# A nanobody against the energy transducer TonB

The target is the energy transducer TonB from Moraxella atlantae.

Target sequence: MAQNNESIKFGNGDAAWKTKPNLNFSGNLARIIEVQNLSNMKVQLHVNDKGKINSVMITRSSGNAQVDSAVSQRLRSAKLKPFIRNGVAVSGIGNLTIQLH

Starting nanobody, numbered sequentially rather than by an antibody scheme: QVQLVESGGGLVQAEGSLRLSCLVSGDIFFFGVLGWYRQAPGKQREFVARITIVGGTLYADSVRGRFTISKDNSKKTLYLQMGSLQPEDTAVYYCRLNGDAVYWGQGTQVTVSS

The two are predicted to dock like this:
């Protein structure tokens, strides 16, 4: 029986999105991101063998909790294309940088 | 493999307009800051404009009001609309993506004649 739980490590450039995250904010969040000196966020994603994002962990905050929450929520609504290793769909763990500036 | 491919450069008369495009291969497009830089002969490469993943823009003072940076997420394409072009805008224009690493395009020549 093939083992389907092998994880692939991935970064920003390795991800192929089935449903792209919508990070085009409007209103107050867009203004905050534009005018405040926020840090670039770092997140860790756990993605199952169907490309579903099971968790989003913030490993470096933007410095604004509302922005952190909004970005995390938009990431949870996205899906990746399943990772394939040796013809078998597998899970993935991604460390992504969200460049705010 | 991430590639940035500029197009839209050319020869234009002063006060003219050009639209530059930069096609980005790969989904790193959605997580990076995209920008335009330019380099005139004998000068250092200089910042022109950048746009963040959430659409925030910044311009060099020399181009503010004349140039507009934008992007089309569905086409993974960055744009620079250049208006009121002057001879001092003559340069090679480079697309830049700062994501997991810094990526550059090959550049596209813009020449503004007087």
């Amino acid at each position: 029986m093939a083992q389907n739980n092998e994880s692939i490590k991935f970064g920003n450039g390795d991800a192929a999105w089935k449903t792209k995250p919508n990070l085009n904010f409007s209103g107050n969040l867009a203004r905050i991101i534009e005018v405040q000196n926020l840090s670039n966020m770092k997140v860790q994603l756990h993605v199952n063998d169907k490309g579903k994002i099971n968790s989003v962990m913030i490993t470096r905050s933007s410095g604004n909790a509302q922005v952190d929450s909004a970005v995390s929520q938009r990431l949870r609504s996205a899906k990746l294309k399943p990772f394939i290793r040796n013809g078998v769909a597998v899970s993935g763990i991604g460390n992504l940088t969200i460049q705010l500036h | 493999q991430v590639q940035l491919v500029e197009s839209g450069g050319g020869l234009v008369q002063a006060e003219g307009s050009l639209r530059l495009s930069c096609l980005v291969s790969g989904d790193i497009f959605f997580f990076g800051v995209l920008g335009w830089y330019r380099q005139a002969p004998g000068k250092q490469r200089e910042f022109v404009a950048r746009i963040t993943i959430v659409g925030g823009t910044l311009y060099a003072d020399s181009v503010r009001g004349r140039f507009t940076i934008s992007k089309d997420n569905s086409k993974k394409t960055l744009y620079l609309q250049m208006g009121s072009l002057q001879p001092e805008d003559t340069a090679v224009y480079y697309c830049r993506l700062n994501g997991d690493a810094v990526y550059w395009g090959q550049g596209t020549q813009v020449t503004v004649s007087s």

All structures and effects on binding described here are computed predictions, not measurements.

## The CDR1 and CDR2 loops

The first mutant changes Phe30 to Asp in CDR1 and Ile53 to Ala in CDR2, and predicted affinity rises sharply. Phe30 only rested against the target's Lys20, whereas Asp30 forms a salt bridge with it. Ala53 gives up isoleucine's contact with target Leu23 but makes a backbone-to-backbone hydrogen bond with target Gln99, perhaps because a smaller side chain lets the chains approach.

Elsewhere, binder Val54 reaches target Leu100 and binder Thr57 gains hydrogen bonds to target Glu34, while a few CDR1 contacts disappear. Neither substitution can be credited alone, and both enter the template, the best design so far.

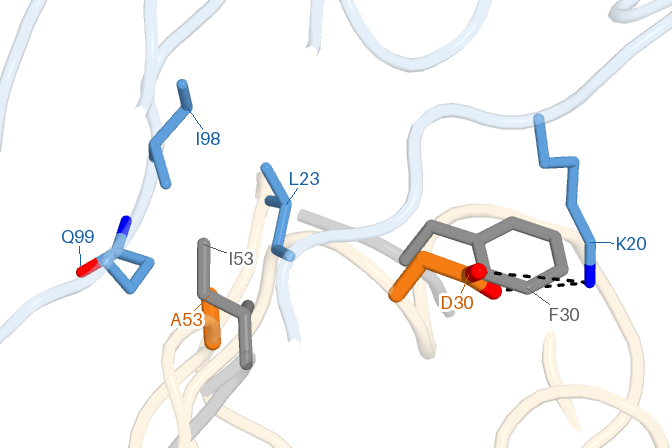
Phe30 to Asp and Ile53 to Ala, with old side chains gray, new ones orange, and target Lys20, Leu23, Ile98 and Gln99 blue. Each close-up shows one of several predicted models, with close polar atoms joined by dashes; the text goes by what most predictions agree on, which may be fewer bonds.

Thr52 to Ser, in CDR2, is predicted to bind worse. Threonine touches the target's Leu100 and His101, while serine, a methyl group smaller, keeps only Leu100. That lost contact may explain the decline, and Thr52 stays.

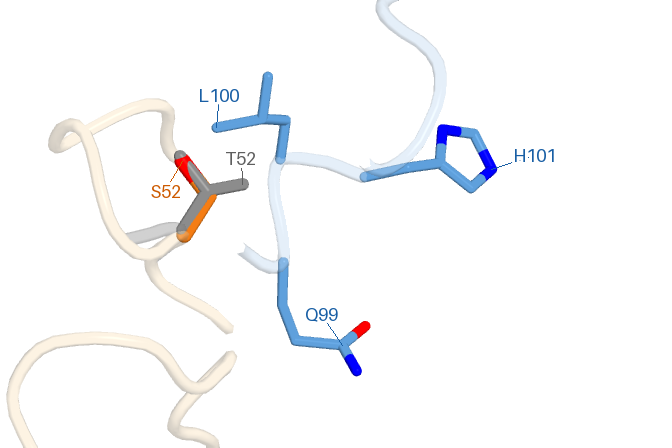
Thr52 to Ser beside target Gln99, Leu100 and His101.

With Phe31 to Tyr, in CDR1, predicted affinity falls steeply. Phenylalanine lies against the target's Trp17, Pro21, Leu23 and Leu96, and its backbone bonds to target Gln99. The mutant has no reliable docked structure, so its contacts are unknown, but this nonpolar patch plausibly has neither room nor a partner for an added hydroxyl.

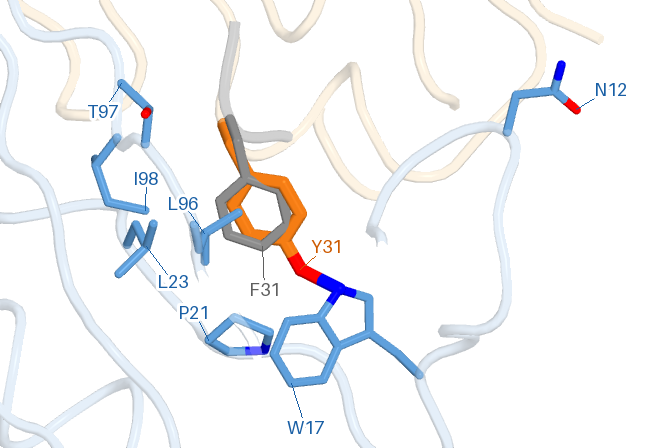
Phe31 to Tyr among target residues including Trp17, Pro21, Leu23 and Leu96.

Changing Val33 to Phe in CDR1 along with Ala53 to Leu is computed to be highly unfavorable. Both original residues meet the target's Gln99, valine by packing and alanine through its backbone. Added bulk at either position could hold the chains apart, though no dependable complex emerges to show this.

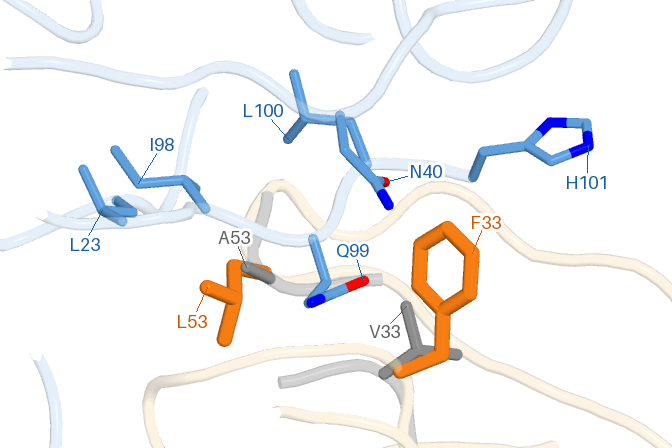
Val33 to Phe and Ala53 to Leu, overlaid on the earlier pose near target Gln99, Leu100 and His101.

The mutant pairing Thr57 to Tyr in CDR2 with Asn98 to His in CDR3 underperforms badly in silico, and its placement is uncertain. In the template, Thr57 hydrogen-bonds to the target's Glu34, while Asn98 only grazes target Gln99. Losing threonine's short polar side chain is a plausible cause, but the two effects cannot be separated.

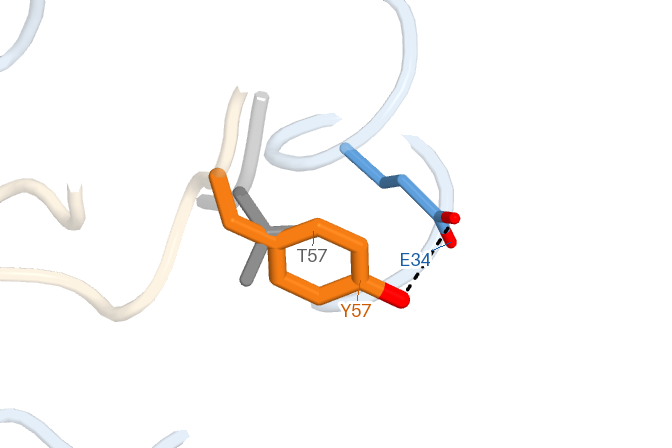
Thr57 to Tyr beside target Glu34.

Ala53 to Phe, on its own, is predicted to bind much worse. No trustworthy complex results. Alanine's backbone bond to target Gln99 requires a close approach, which an aromatic ring probably obstructs.

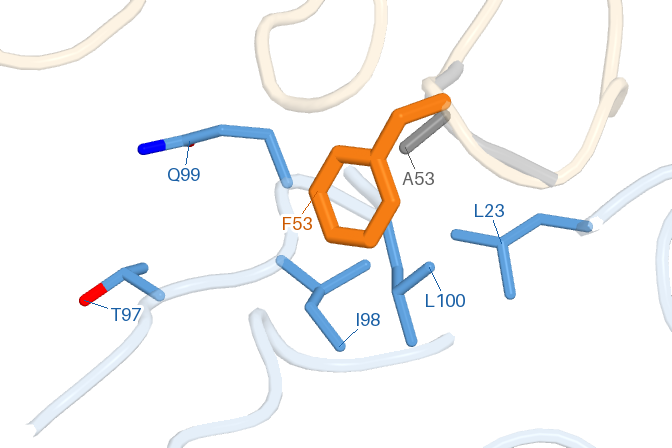
Phe replacing Ala53, superimposed on the earlier pose near target Leu23, Ile98 and Gln99.

When Asp30 to Asn accompanies Phe31 to Glu, predicted affinity drops greatly, leaving no credible binding mode. Asparagine lacks the charge that pairs with the target's Lys20, and glutamate brings a charge to the nonpolar patch around target Trp17. Either could be costly.

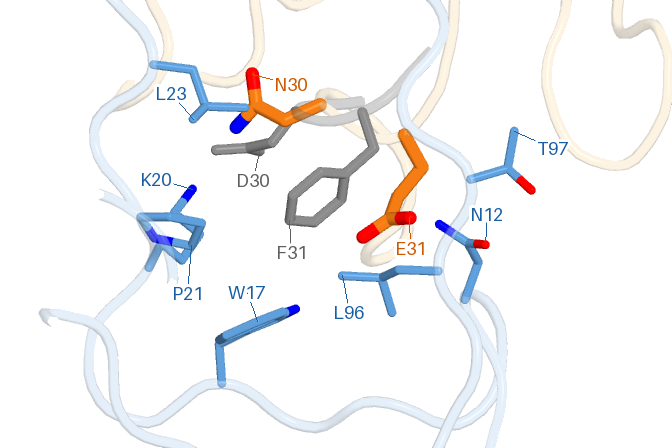
Asp30 to Asn and Phe31 to Glu, overlaid on the earlier pose near target Trp17, Lys20 and Pro21.

## Beside the target's Gln99, Leu100 and His101

Thr52 to Val is computed to be very unfavorable, and the mutant cannot be docked with confidence. Valine has nearly the shape of the threonine that touches target Leu100 and His101, but has a methyl in place of the hydroxyl. The position therefore seems to need polarity, although the template shows no hydrogen bond from it to the target.

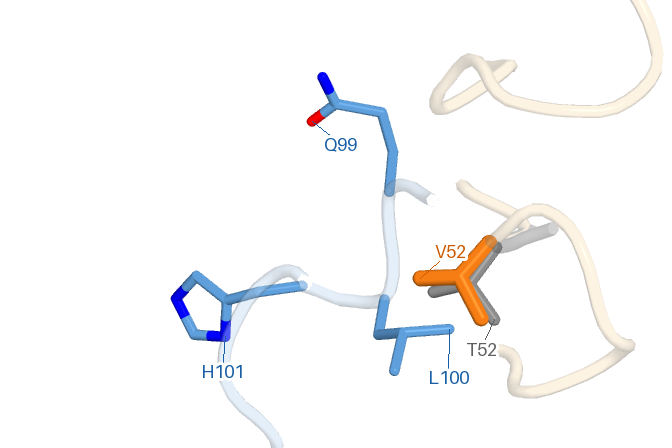
Thr52 to Val, placed on the earlier pose beside target Gln99, Leu100 and His101.

Val33 to Ser outperforms the template in silico. Both residues lie against the target's Gln99, so the contacts do not explain the gain, though a small polar group may better suit this polar neighbor. Ser33 joins the template.

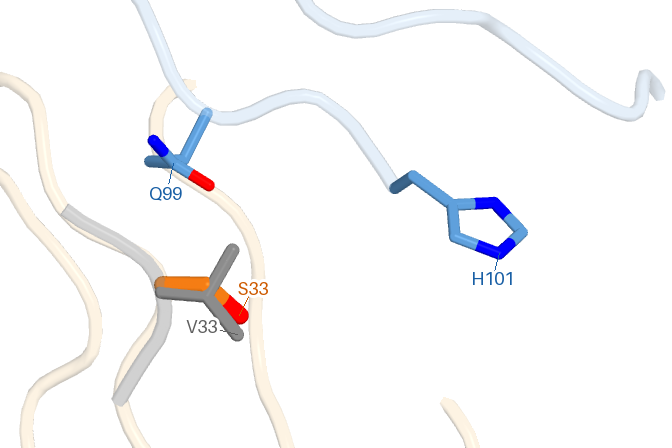
Val33 to Ser beside target Gln99 and His101.

Predicted affinity falls a long way with Asp27 to Leu in CDR1 plus Ser33 to Tyr. Asp27 normally touches the target's Trp17, and Ser33 its Gln99, but the mutant finds no convincing position. Crowding at binder position 33 would fit the earlier phenylalanine mutant, although neither large residue is tested alone.

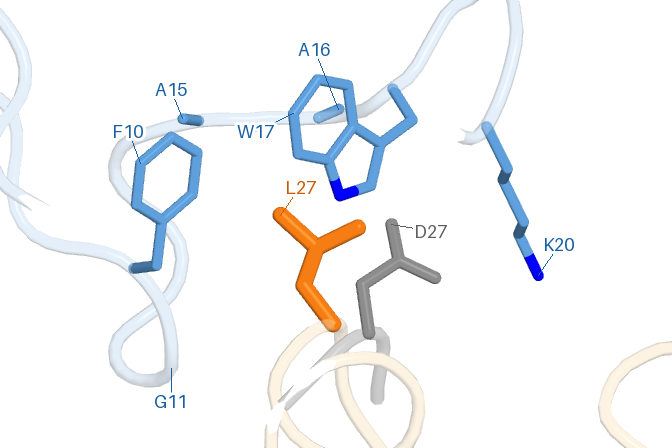
Asp27 to Leu near target Phe10, Ala16, Trp17 and Lys20.

Thr52 to Ser, now on the Ser33 template, is predicted to bind far worse. Serine retains contact with target Leu100 and His101 and adds a hydrogen bond to the Leu100 backbone. Binder Ser33 and Arg50 gain contacts with target His101, and binder Phe31 with target Ile98. Against this, binder Thr57 loses a hydrogen bond to target Glu34, which does not readily explain so large a decline. The template keeps Thr52.

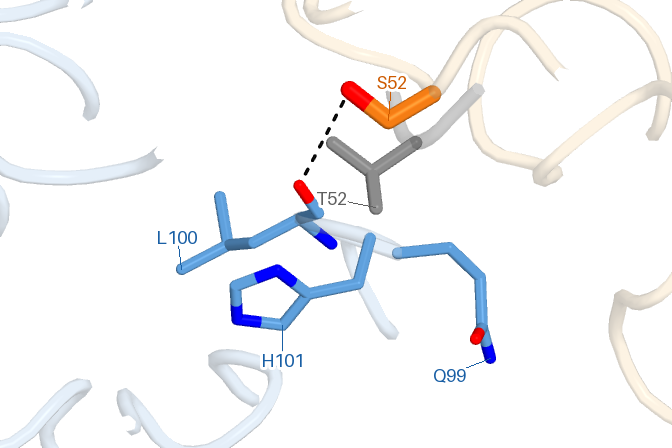
Thr52 to Ser with target Gln99, Leu100 and His101.

## The Trp17, Lys20 and Leu100 surfaces of the target

Phe31 to Trp, combined with Gly55 to Ile in CDR2, underperforms heavily in silico and yields no reliable complex. Phe31 already lies against target Trp17, Pro21 and Leu23, and Gly55 just brushes target Ile33 and Glu34. Tryptophan may be too large, or isoleucine may strain a loop that needs glycine's flexibility.

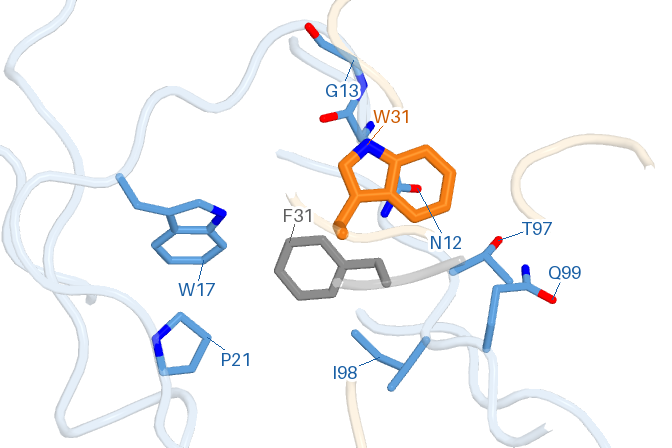
Phe31 to Trp near target Trp17, Pro21, Ile98 and Gln99.

The mutant carrying Phe31 to Ser and, in CDR2, Arg50 to Val is computed to be strongly unfavorable. Its position on the target is unresolved. Serine would leave much of the nonpolar patch at target Trp17 uncovered, and although Arg50 hardly reaches target His101, its loss may also matter.

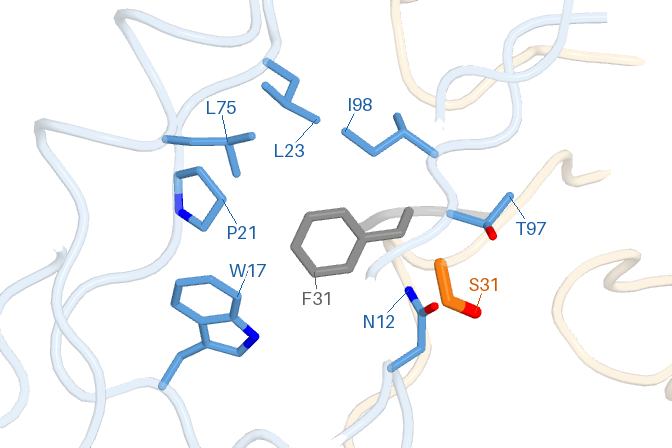
Phe31 to Ser, superimposed on the earlier pose near target Trp17, Pro21 and Leu23.

Asp27 to Lys together with Thr52 to Leu lowers predicted affinity markedly, with no dependable docking. The first reverses a charge next to the target's Trp17, possibly repelling its Lys20. The second puts a larger side chain, without a hydroxyl, beside target Leu100 and His101.

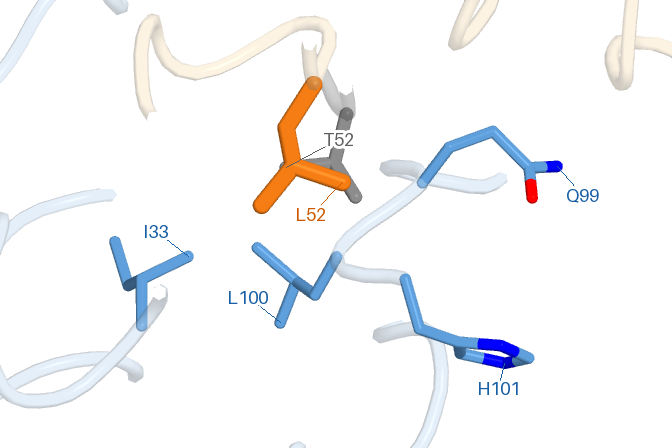
Thr52 to Leu near target Ile33, Gln99, Leu100 and His101.

Asp30 to Gly is predicted to bind worse. The salt bridge from this position to target Lys20 disappears, and glycine merely skims target Leu23. Binder Asp27 takes over the pairing with Lys20, and binder Phe31 gains contact with target Leu75 and Ile98. These adjustments may soften the loss, but Asp30 is retained.

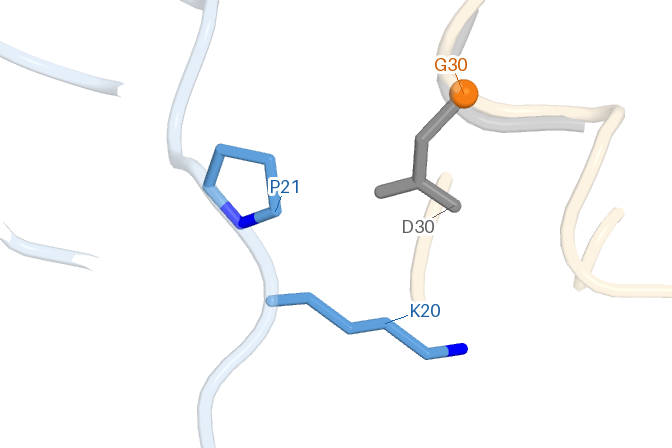
Asp30 to Gly beside target Lys20 and Pro21.

Thr52 to Glu underperforms by a wide margin in silico, giving no credible complex. Where threonine sits against target Leu100 and His101, a long, charged side chain is probably hard to accommodate. Polarity alone appears insufficient.

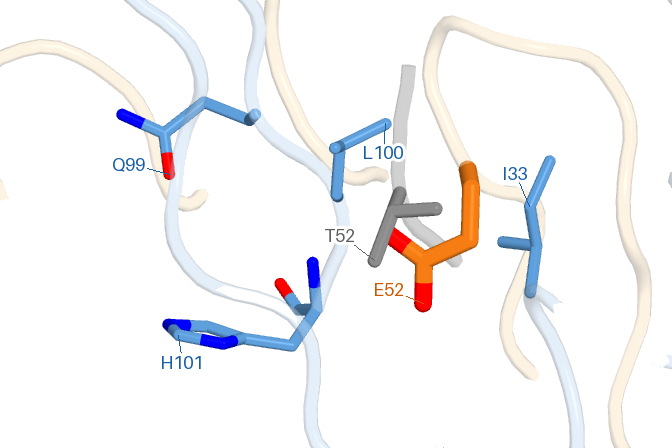
Thr52 to Glu near target Ile33, Gln99, Leu100 and His101.

With Phe31 to Leu and Thr52 to Ser, predicted affinity rises. Leu31 keeps the contact with target Trp17 and the backbone bond to target Gln99, while exchanging the target's Pro21 and Leu23 for its Phe10. Ser52 touches target Leu100 but no longer His101. Binder Asp27 also gains target Phe10 and Ala16, and binder Val2 meets target Gly11.

Since Ser52 alone is computed to be unfavorable, the gain probably comes from Leu31 or from the combination, perhaps by settling CDR1 against target Phe10. Leu31 is not tested alone, and both substitutions enter the template.

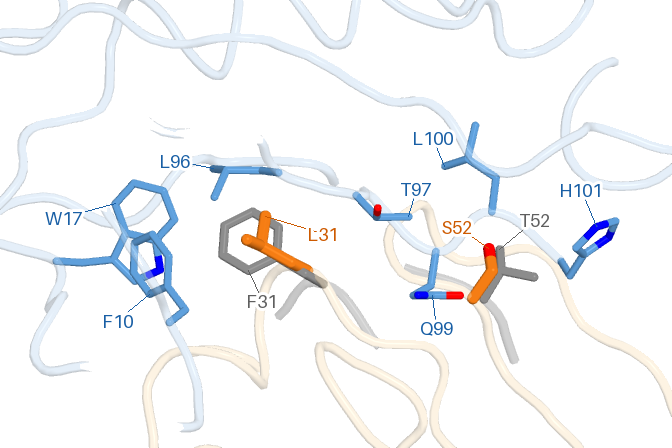
Phe31 to Leu and Thr52 to Ser with target residues including Phe10, Trp17, Gln99 and Leu100.

Val54 to Leu in CDR2, paired with Asp100 to Tyr in CDR3, is computed to be deeply unfavorable, and no reliable pose is found. Val54 nestles among the target's Phe25, Ile33 and Leu100, where leucine may be too long. Asp100 touches target Gly11 and hydrogen-bonds to the backbone of target Asn12, a geometry tyrosine is unlikely to reproduce.

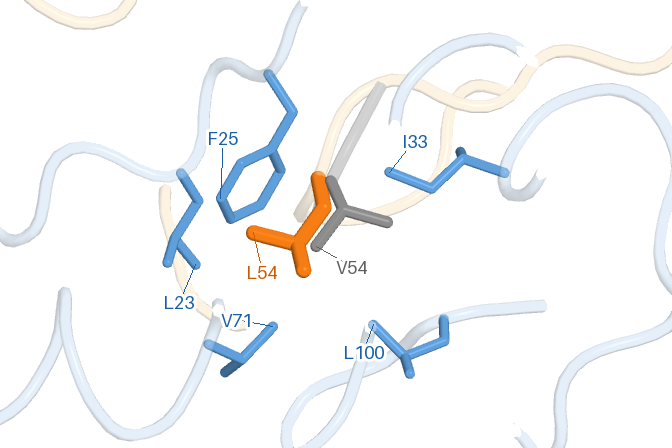
Val54 to Leu, overlaid on the earlier pose among target residues including Phe25, Ile33 and Leu100.

The mutant with Asp30 to Leu and Leu31 to Gln is predicted to bind much worse, and its docking is uncertain. Leucine cannot form Asp30's salt bridge with target Lys20, while glutamine puts a polar amide where Leu31 meets target Phe10 and Trp17. Both plausibly mismatch the surface opposite them.

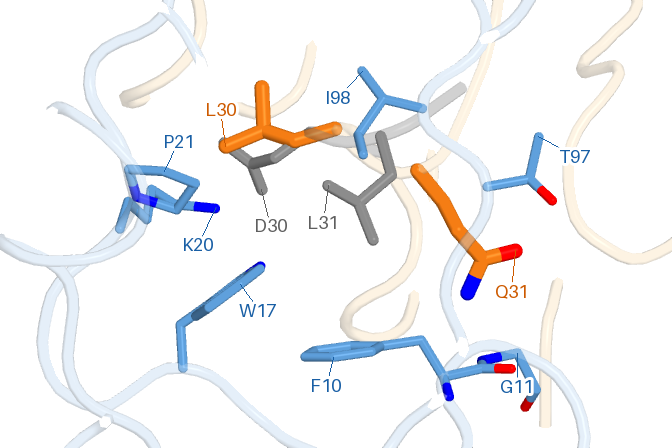
Asp30 to Leu and Leu31 to Gln, placed on the earlier pose near target Phe10, Trp17 and Lys20.

## What the target asks of a binder

The best design carries Phe30 to Asp, Phe31 to Leu, Val33 to Ser, Thr52 to Ser and Ile53 to Ala. Its interface is modelled with confidence, and it is predicted to bind far better than the starting nanobody.

Final sequence: QVQLVESGGGLVQAEGSLRLSCLVSGDIFDLGSLGWYRQAPGKQREFVARISAVGGTLYADSVRGRFTISKDNSKKTLYLQMGSLQPEDTAVYYCRLNGDAVYWGQGTQVTVSS

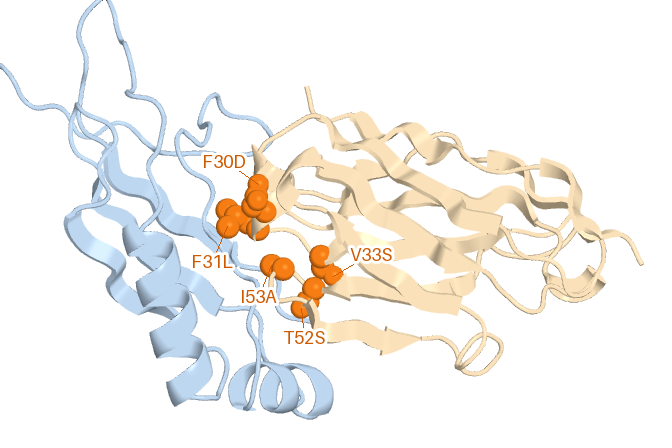
The final complex, with the target pale blue, the binder pale orange and side chains that differ from the start as orange spheres.

In CDR1, the predictions favor an acidic residue at position 30, facing target Lys20, and a moderately sized hydrophobic residue at 31, against target Phe10 and Trp17. Binder Asp27 extends this surface and hydrogen-bonds with target Trp17.

The target's Gln99 is held through the backbones of binder Leu31, Ala53 and Gly99, and the predictions favor small side chains nearby: serine at 33, alanine at 53, and threonine or serine at 52, the latter only alongside Leu31. In the final model, binder Ser33 and Arg50 also bond to the backbone of target His101.

Binder Val54 covers the target's Phe25, Ile33 and Leu100, while binder Thr57 and Asp100 hydrogen-bond to target Glu34 and Asn12, respectively. These three are changed only in double mutants, so their individual importance is less certain.

The predictions argue against removing the charge at binder position 30, placing polar or larger residues at 31, adding bulk at 33 or 53, and using a nonpolar or long, charged side chain at 52.